The binder covered a mostly helical surface of the aminoacrylate peracid reductase RutC from Pseudomonadota, where nonpolar side chains lay among charged ones. All structures and binding outcomes described here were computed, and none was measured.

Target sequence: MNDNTRQHQGRQAIYSGSEYERTYSYARAVALNGHIRLSGTTGYDYVADVLADGAQAQTEQIFRNAGHALGQAGATLRDVVRVRIYIARVEDYDAVMDVYAAAFRGVDPACTTVQAGLFDPAIRVEIDMDAIVDATA

Starting 70-residue minibinder: SDVSADLTVEELIALVDEYGIDDEKLLAALAEYEDDDELWVNFVRIGDYYYVFFQAEDGEVHFFRIPVED

Predicted structure:
Amino acid sequence: MNDNTRQHQGRQAIYSGSEYERTYSYARAVALNGHIRLSGTTGYDYVADVLADGAQAQTEQIFRNAGHALGQAGATLRDVVRVRIYIARVEDYDAVMDVYAAAFRGVDPACTTVQAGLFDPAIRVEIDMDAIVDATA
Amino acid sequence: SDVSADLTVEELIALVDEYGIDDEKLLAALAEYEDDDELWVNFVRIGDYYYVFFQAEDGEVHFFRIPVED
């Protein structure tokens, strides 16, 4: 059985410096063949070493973290084609989705938003995303 | 709806000024860049707020939520 002989090249794993990434064998993002997949990302501010306060601020921080990770793969939030949004509390819907709507105006990724239990009670929102570098325009 | 475009810092300053926005944090963030630096900008109104989003070539994402005033 073969027989497609082309070798895979250029797989890039991107890390944020989190101890969890090293301990549990996952990357912040993985880029291969123009496809970039981001792990579930929270509103943790790695510069201030603190979780942002409240759903709106956490969502803003998620997109800052995602923008940084995408930048290391040569992409931007403009290249995002898929977004999955996990919100811990139903009352946070507007705060989260208003930030999302502003960040992705004109990009319009495929988007899923659900209420879900999250790992830590202080985490109000978690988001994962997929981007494709050569898909737009 | 509102604006989703590549703008220079100077153009973004002019755009928000057109709407009477003089938010101190927004202007301070823009002051970290040169006037001719290019930004990807979304400027949208949702409800009673203007949202100003921009991403610079350094990859930094900036968000500001500014109340709409009469």

The binder met this surface with its strands, covering the target's nonpolar F63, L77, V99, A102 and A103 and reaching its charged E60, R64, R78, D98 and R105. Each variant was made from and compared with the current lead, initially the starting design.

## Variant 1

The binder received L39V and W40N. L39 had no stable target contact, whereas W40 lay against target L77, R78 and V107. The predicted outcome for binding was a steep decline. No reliable binding arrangement emerged, perhaps because asparagine could not replace the broad tryptophan ring, although L39V may have contributed.

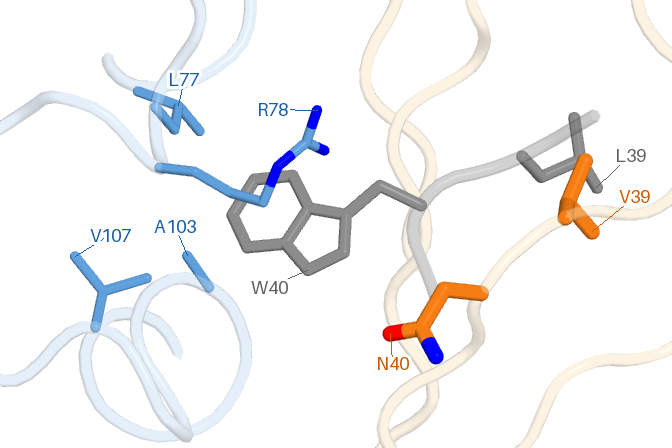
W40N and L39V near target L77, R78 and V107, with old side chains gray, new ones orange and target residues blue. These views use one predicted model apiece and draw its polar contacts as dashes; the description keeps to bonds found in a majority of the models.

## Variant 2

N42E and V44Y replaced an asparagine hydrogen-bonded to the target backbone at A102 and A103, and a valine touching target A102 and R105. The computed outcome was a large loss of binding. The binder could not be placed with confidence. Glutamate lacks the amide that donates hydrogen bonds, and tyrosine may have been too bulky.

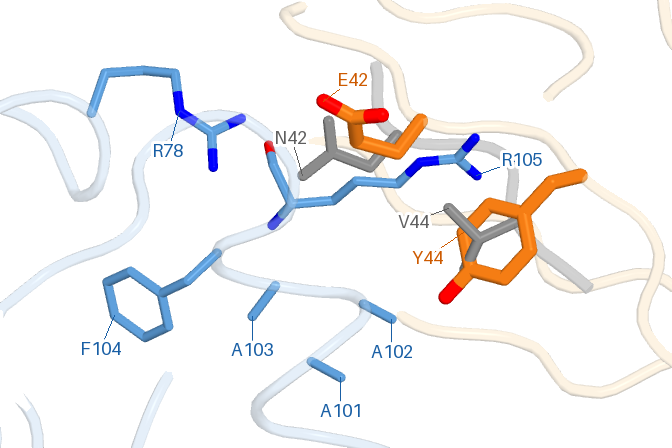
N42E and V44Y beside target A102, A103 and R105.

## Variant 3

Before D2Y, N42L and I46Y, binder D2 grazed target R105, N42 bonded to the target backbone, and I46 touched target D98. Given these mutations, expected binding was greatly diminished. The complex was left undefined. As in variant 2, losing the N42 amide was one plausible cause.

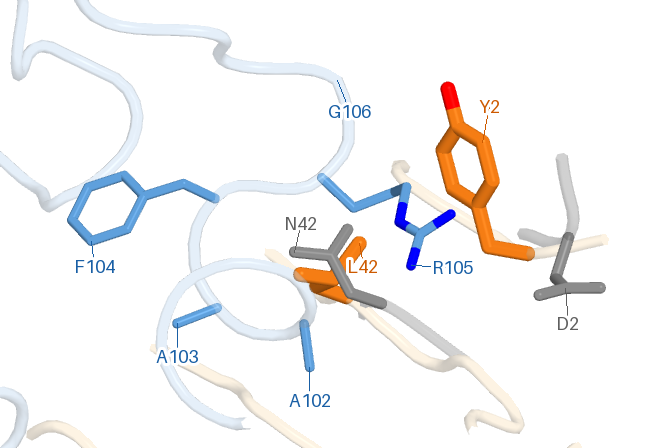
N42L and D2Y with target A102, A103 and R105.

## Variant 4

V61A, H62E and F63I altered the fourth strand. Binder V61 had touched target R64, H62 had no regular partner, and binder F63 had rested on target E60, F63, V99 and A103. Introducing them brought a predicted improvement in binding, and this variant became the current lead.

E62 formed a salt bridge with target R64, I63 retained target E60, V99 and A103, and A61 made only glancing contacts. Elsewhere, N42 replaced S4 in bonding to the target's R105 backbone, and W40 lost target L77 and V107. The new charge pair and smaller side chains may have seated the strand better, but their effects were not separated.

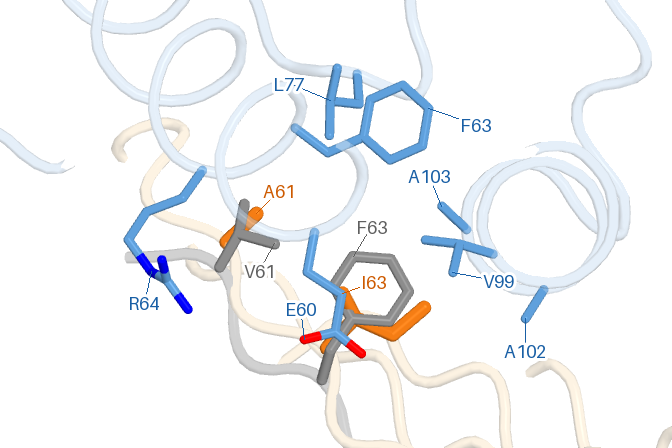
F63I and V61A facing target E60, F63, R64, V99 and A103.

## Variant 5

D6W, W40Q, E62A and I63F came together. D6 and W40 had engaged target R78, E62 had paired with target R64, and I63 had touched target E60, V99 and A103. Modelled engagement of the target waned sharply. No credible complex remained, possibly because two salt bridges and the tryptophan ring were removed at once.

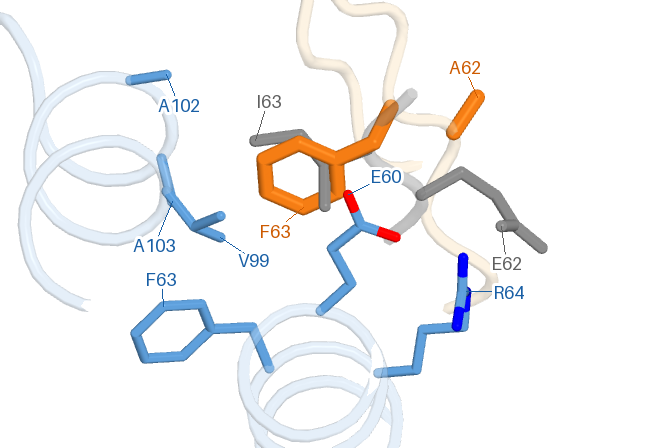
I63F and E62A near target E60, R64, V99 and A103.

## Variant 6

The binder received D6E, A28E, D35E and R65T. D6 had formed a salt bridge with target R78, R65 had hydrogen-bonded to target Q56, and the other two had no lasting contacts. The predicted outcome was an improvement in binding, and all four mutations were carried forward.

T65 still touched Q56 and added hydrogen bonds to target E60, one through its own backbone. E6, E28 and E35 had no regular partners, so R65T seemed the likeliest contributor and the D6 salt bridge appeared dispensable.

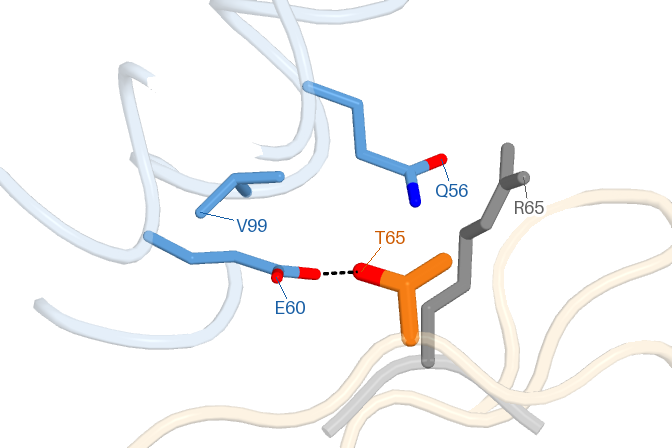
R65T with target Q56, E60 and V99.

## Variant 7

Q55Y, F64Q and T65K followed. Q55 had hydrogen-bonded to target T76 and the L77 backbone, F64 had brushed target E60 and R64, and T65 had engaged target Q56 and E60. The computed outcome was a large loss of binding.

Y55 lay against target T76 and R78 without hydrogen bonds, K65 bonded to Q56 instead of E60, and I63 lost target A102 and A103. Releasing target E60 may have loosened the fourth strand.

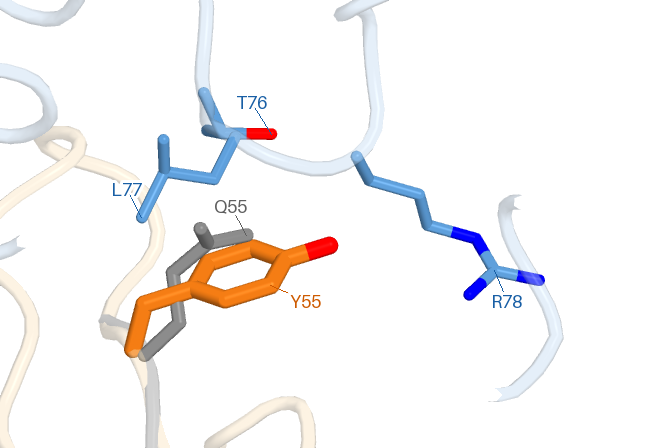
Q55Y beside target T76, L77 and R78.

## Variant 8

V16L changed a helix residue with no stable target contact, and Q55V replaced the glutamine bonded to target T76 and L77. Given this pair, expected binding was improved, and the variant became the current lead.

V55 simply rested on T76, and L16 gained no partner, so the contacts did not explain the gain. Valine's preference for strands, or better internal packing by leucine, may have helped.

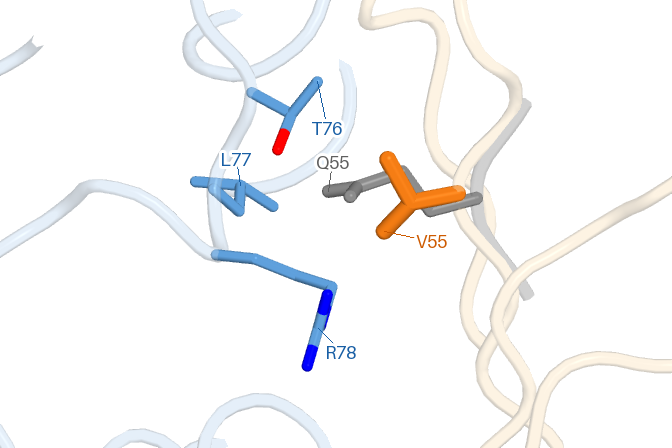
Q55V beside target T76, L77 and R78.

## Variant 9

E62L and I63K replaced the salt-bridge partner of target R64 and the isoleucine lying on target E60, V99 and A103. Introducing them brought a severe decline in predicted binding. The binder found no dependable placement, plausibly because it lost a charge pair while bringing a lysine against nonpolar side chains.

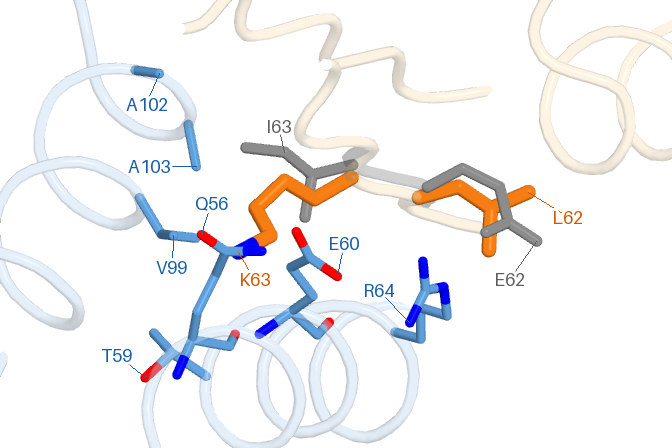
I63K and E62L, overlaid on the earlier design's pose, with target E60, R64, V99 and A103.

## Variant 10

W40N and E60D shortened two side chains. W40 had leaned on target R78, and binder E60 had both touched and hydrogen-bonded to target H68. Modelled engagement of the target waned.

N40 still touched R78 and added a hydrogen bond, while D60 kept the bond to H68 but lost the packing. Hydrogen bonds apparently did not make up for the smaller contact surface, though either mutation could have been responsible.

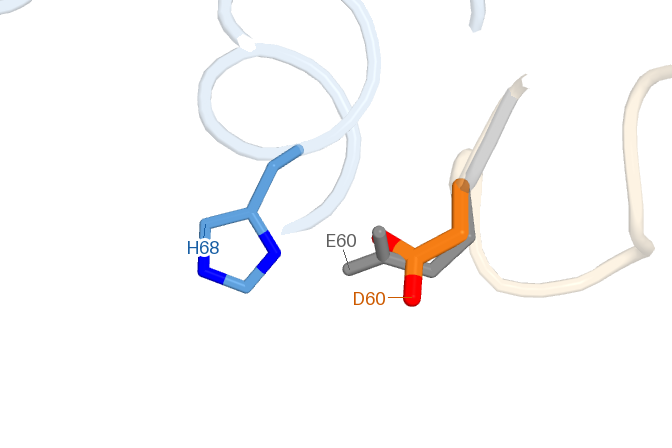
Binder E60D next to target H68.

## Variant 11

The binder received D58L, G59P and F64W. The old residues had only skimmed the target: D58 at G71, G59 around G67, G71 and T76, and F64 at E60 and R64. The predicted outcome for binding was a steep decline. No convincing complex formed. Proline may have forbidden a backbone shape that glycine allowed at the start of the fourth strand.

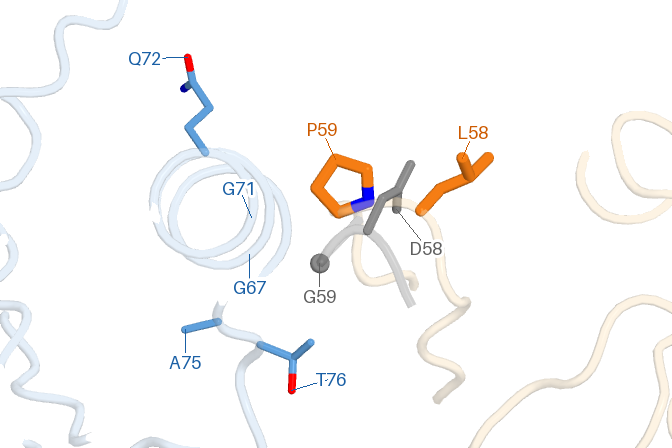
G59P and D58L near target G67, G71, A75 and T76.

## Variant 12

W40Y, E62G, I63F and T65R changed residues that engaged, respectively, target R78, R64, the patch around V99, and Q56 with E60. The computed outcome was a large loss of binding.

Y40 hydrogen-bonded to R78 and binder F63 still covered the patch, but G62 lost the salt bridge, R65 reached only Q56, and Y51 lost target D98 and V99. The missing polar links, along with glycine's flexibility within a strand, probably outweighed what remained.

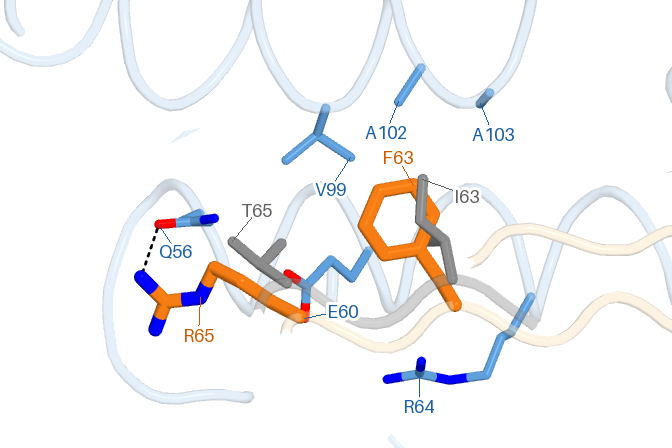
I63F and T65R facing target Q56, E60, V99 and A103.

## Variant 13

Before D2Q, S4A, W40Y and Y51R, binder D2 formed a salt bridge with target R105, which S4 grazed. W40 touched target R78, and Y51 covered target D98, V99 and A102. Given these mutations, expected binding was greatly diminished. The binder's position became uncertain, perhaps because a charge pair vanished and arginine replaced a ring over partly nonpolar surface.

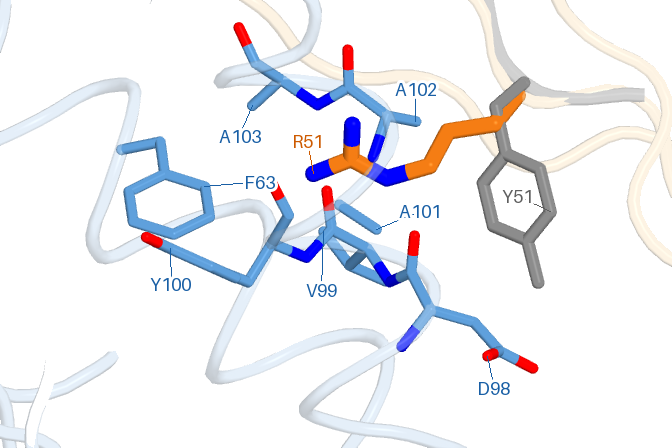
Y51R, overlaid on the earlier design's pose, with target D98, V99 and A102.

## Variant 14

W40N, V44D, E62A and I63F were combined. V44 had touched target A102 and R105, while the others had engaged target R78, R64 and the V99 patch. Introducing them brought a severe decline in predicted binding.

N40 and binder F63 kept similar packing, but A62 scarcely reached R64. D44 gained a salt bridge to R105 as D2 lost its own, and the backbone hydrogen bonds linking N42 to R105 and T65 to target E60 disappeared. The new charge pair seemed merely to displace an existing one.

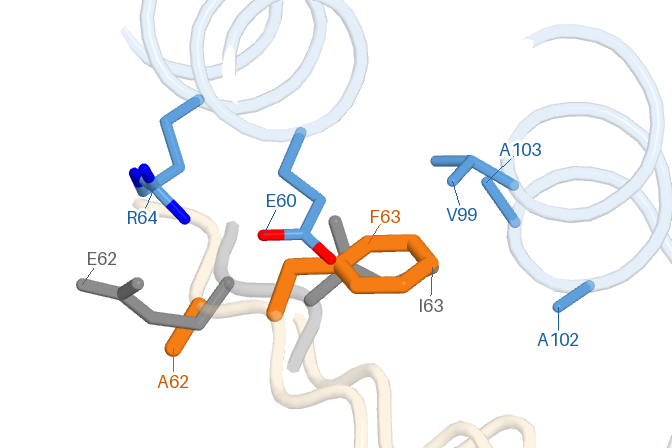
I63F and E62A with target E60, R64, V99 and A103.

## Variant 15

Y51R, A61V, E62T and I63M came together. Y51 and I63 had shared the target's V99 patch, A61 had brushed target F63, R64 and L77, and E62 had paired with R64. Modelled engagement of the target waned sharply.

R51 formed a salt bridge with target E60, V61 packed more fully, and M63 stayed on the patch. However, T62 lost R64, position 51 lost target D98 and V99, and N42 lost its bonds to the target backbone at A103 and R105. These losses probably outweighed the gains.

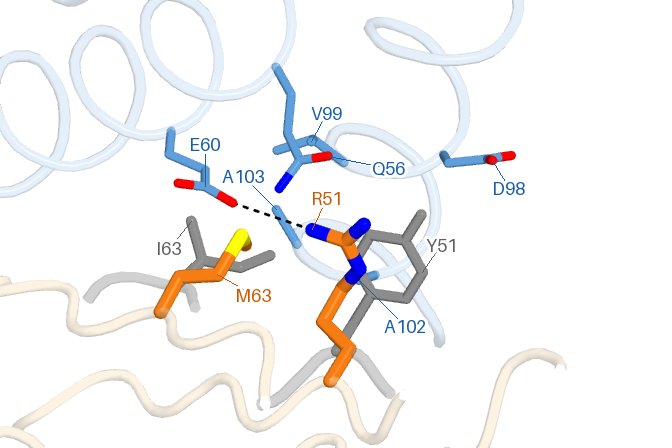
I63M and Y51R near target E60, D98, V99 and A102.

## Variant 16

The binder received D2L, F53V and I63Q. D2 had paired with target R105, F53 had covered target L77 and A103, and I63 had touched target E60, V99 and A103. The predicted outcome for binding was a steep decline. No trustworthy arrangement emerged. A smaller residue at 53 and a polar one at 63 may have weakened the nonpolar centre, compounding the loss of D2's charge.

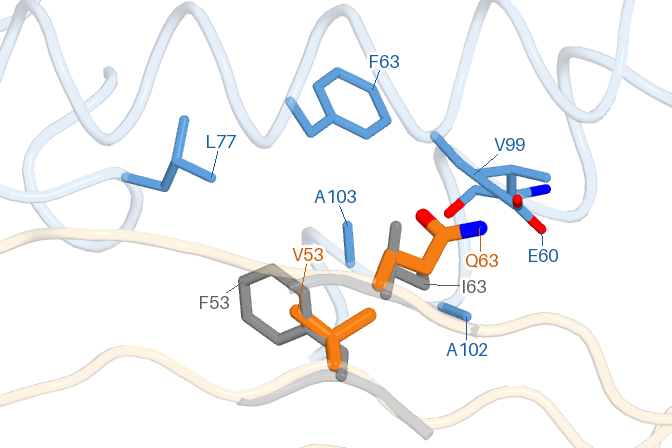
I63Q and F53V, overlaid on the earlier design's pose, with target L77, V99 and A103.

## The final design

Variant 8 was the best design overall, carrying D6E, V16L, A28E, D35E, Q55V, V61A, H62E, F63I and R65T. Its predicted binding was far better than that of the starting design, and its interface was modelled with confidence.

Final sequence: SDVSAELTVEELIALLDEYGIDDEKLLEALAEYEEDDELWVNFVRIGDYYYVFFVAEDGEAEIFTIPVED

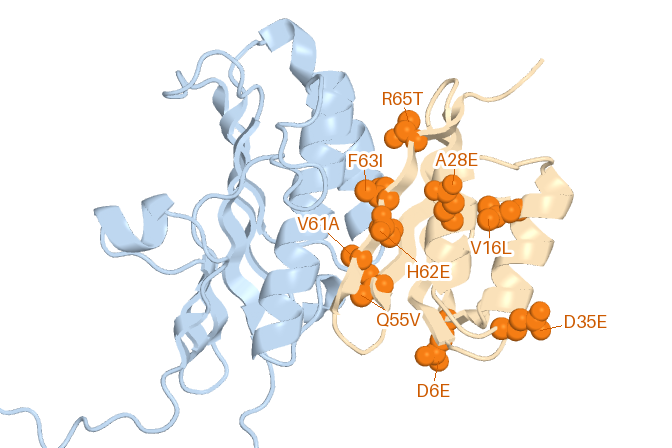
The final complex, with the target pale blue, the binder pale orange and side chains that differ from the start as orange spheres.

The predictions favored a nonpolar centre, with binder V44, Y51, F53 and I63 covering target L77, V99, A102 and A103. Beside it, they favored tryptophan at 40 against target R78, isoleucine at 46 against target D98 and a compact valine at 55 against target T76. The preferred polar partners were an amide at 42 for the target backbone, threonine at 65 for target E60, and acidic side chains at binder positions 2, 60 and 62 for target R105, H68 and R64, respectively.

The predictions disfavored variants that put charged or polar residues in the centre, replaced W40 or N42, placed proline at 59, or gave up the links made by E62 and T65. Because every variant combined mutations, these preferences remained inferences, but a new salt bridge or hydrogen bond was repeatedly not enough when established contacts were lost with it.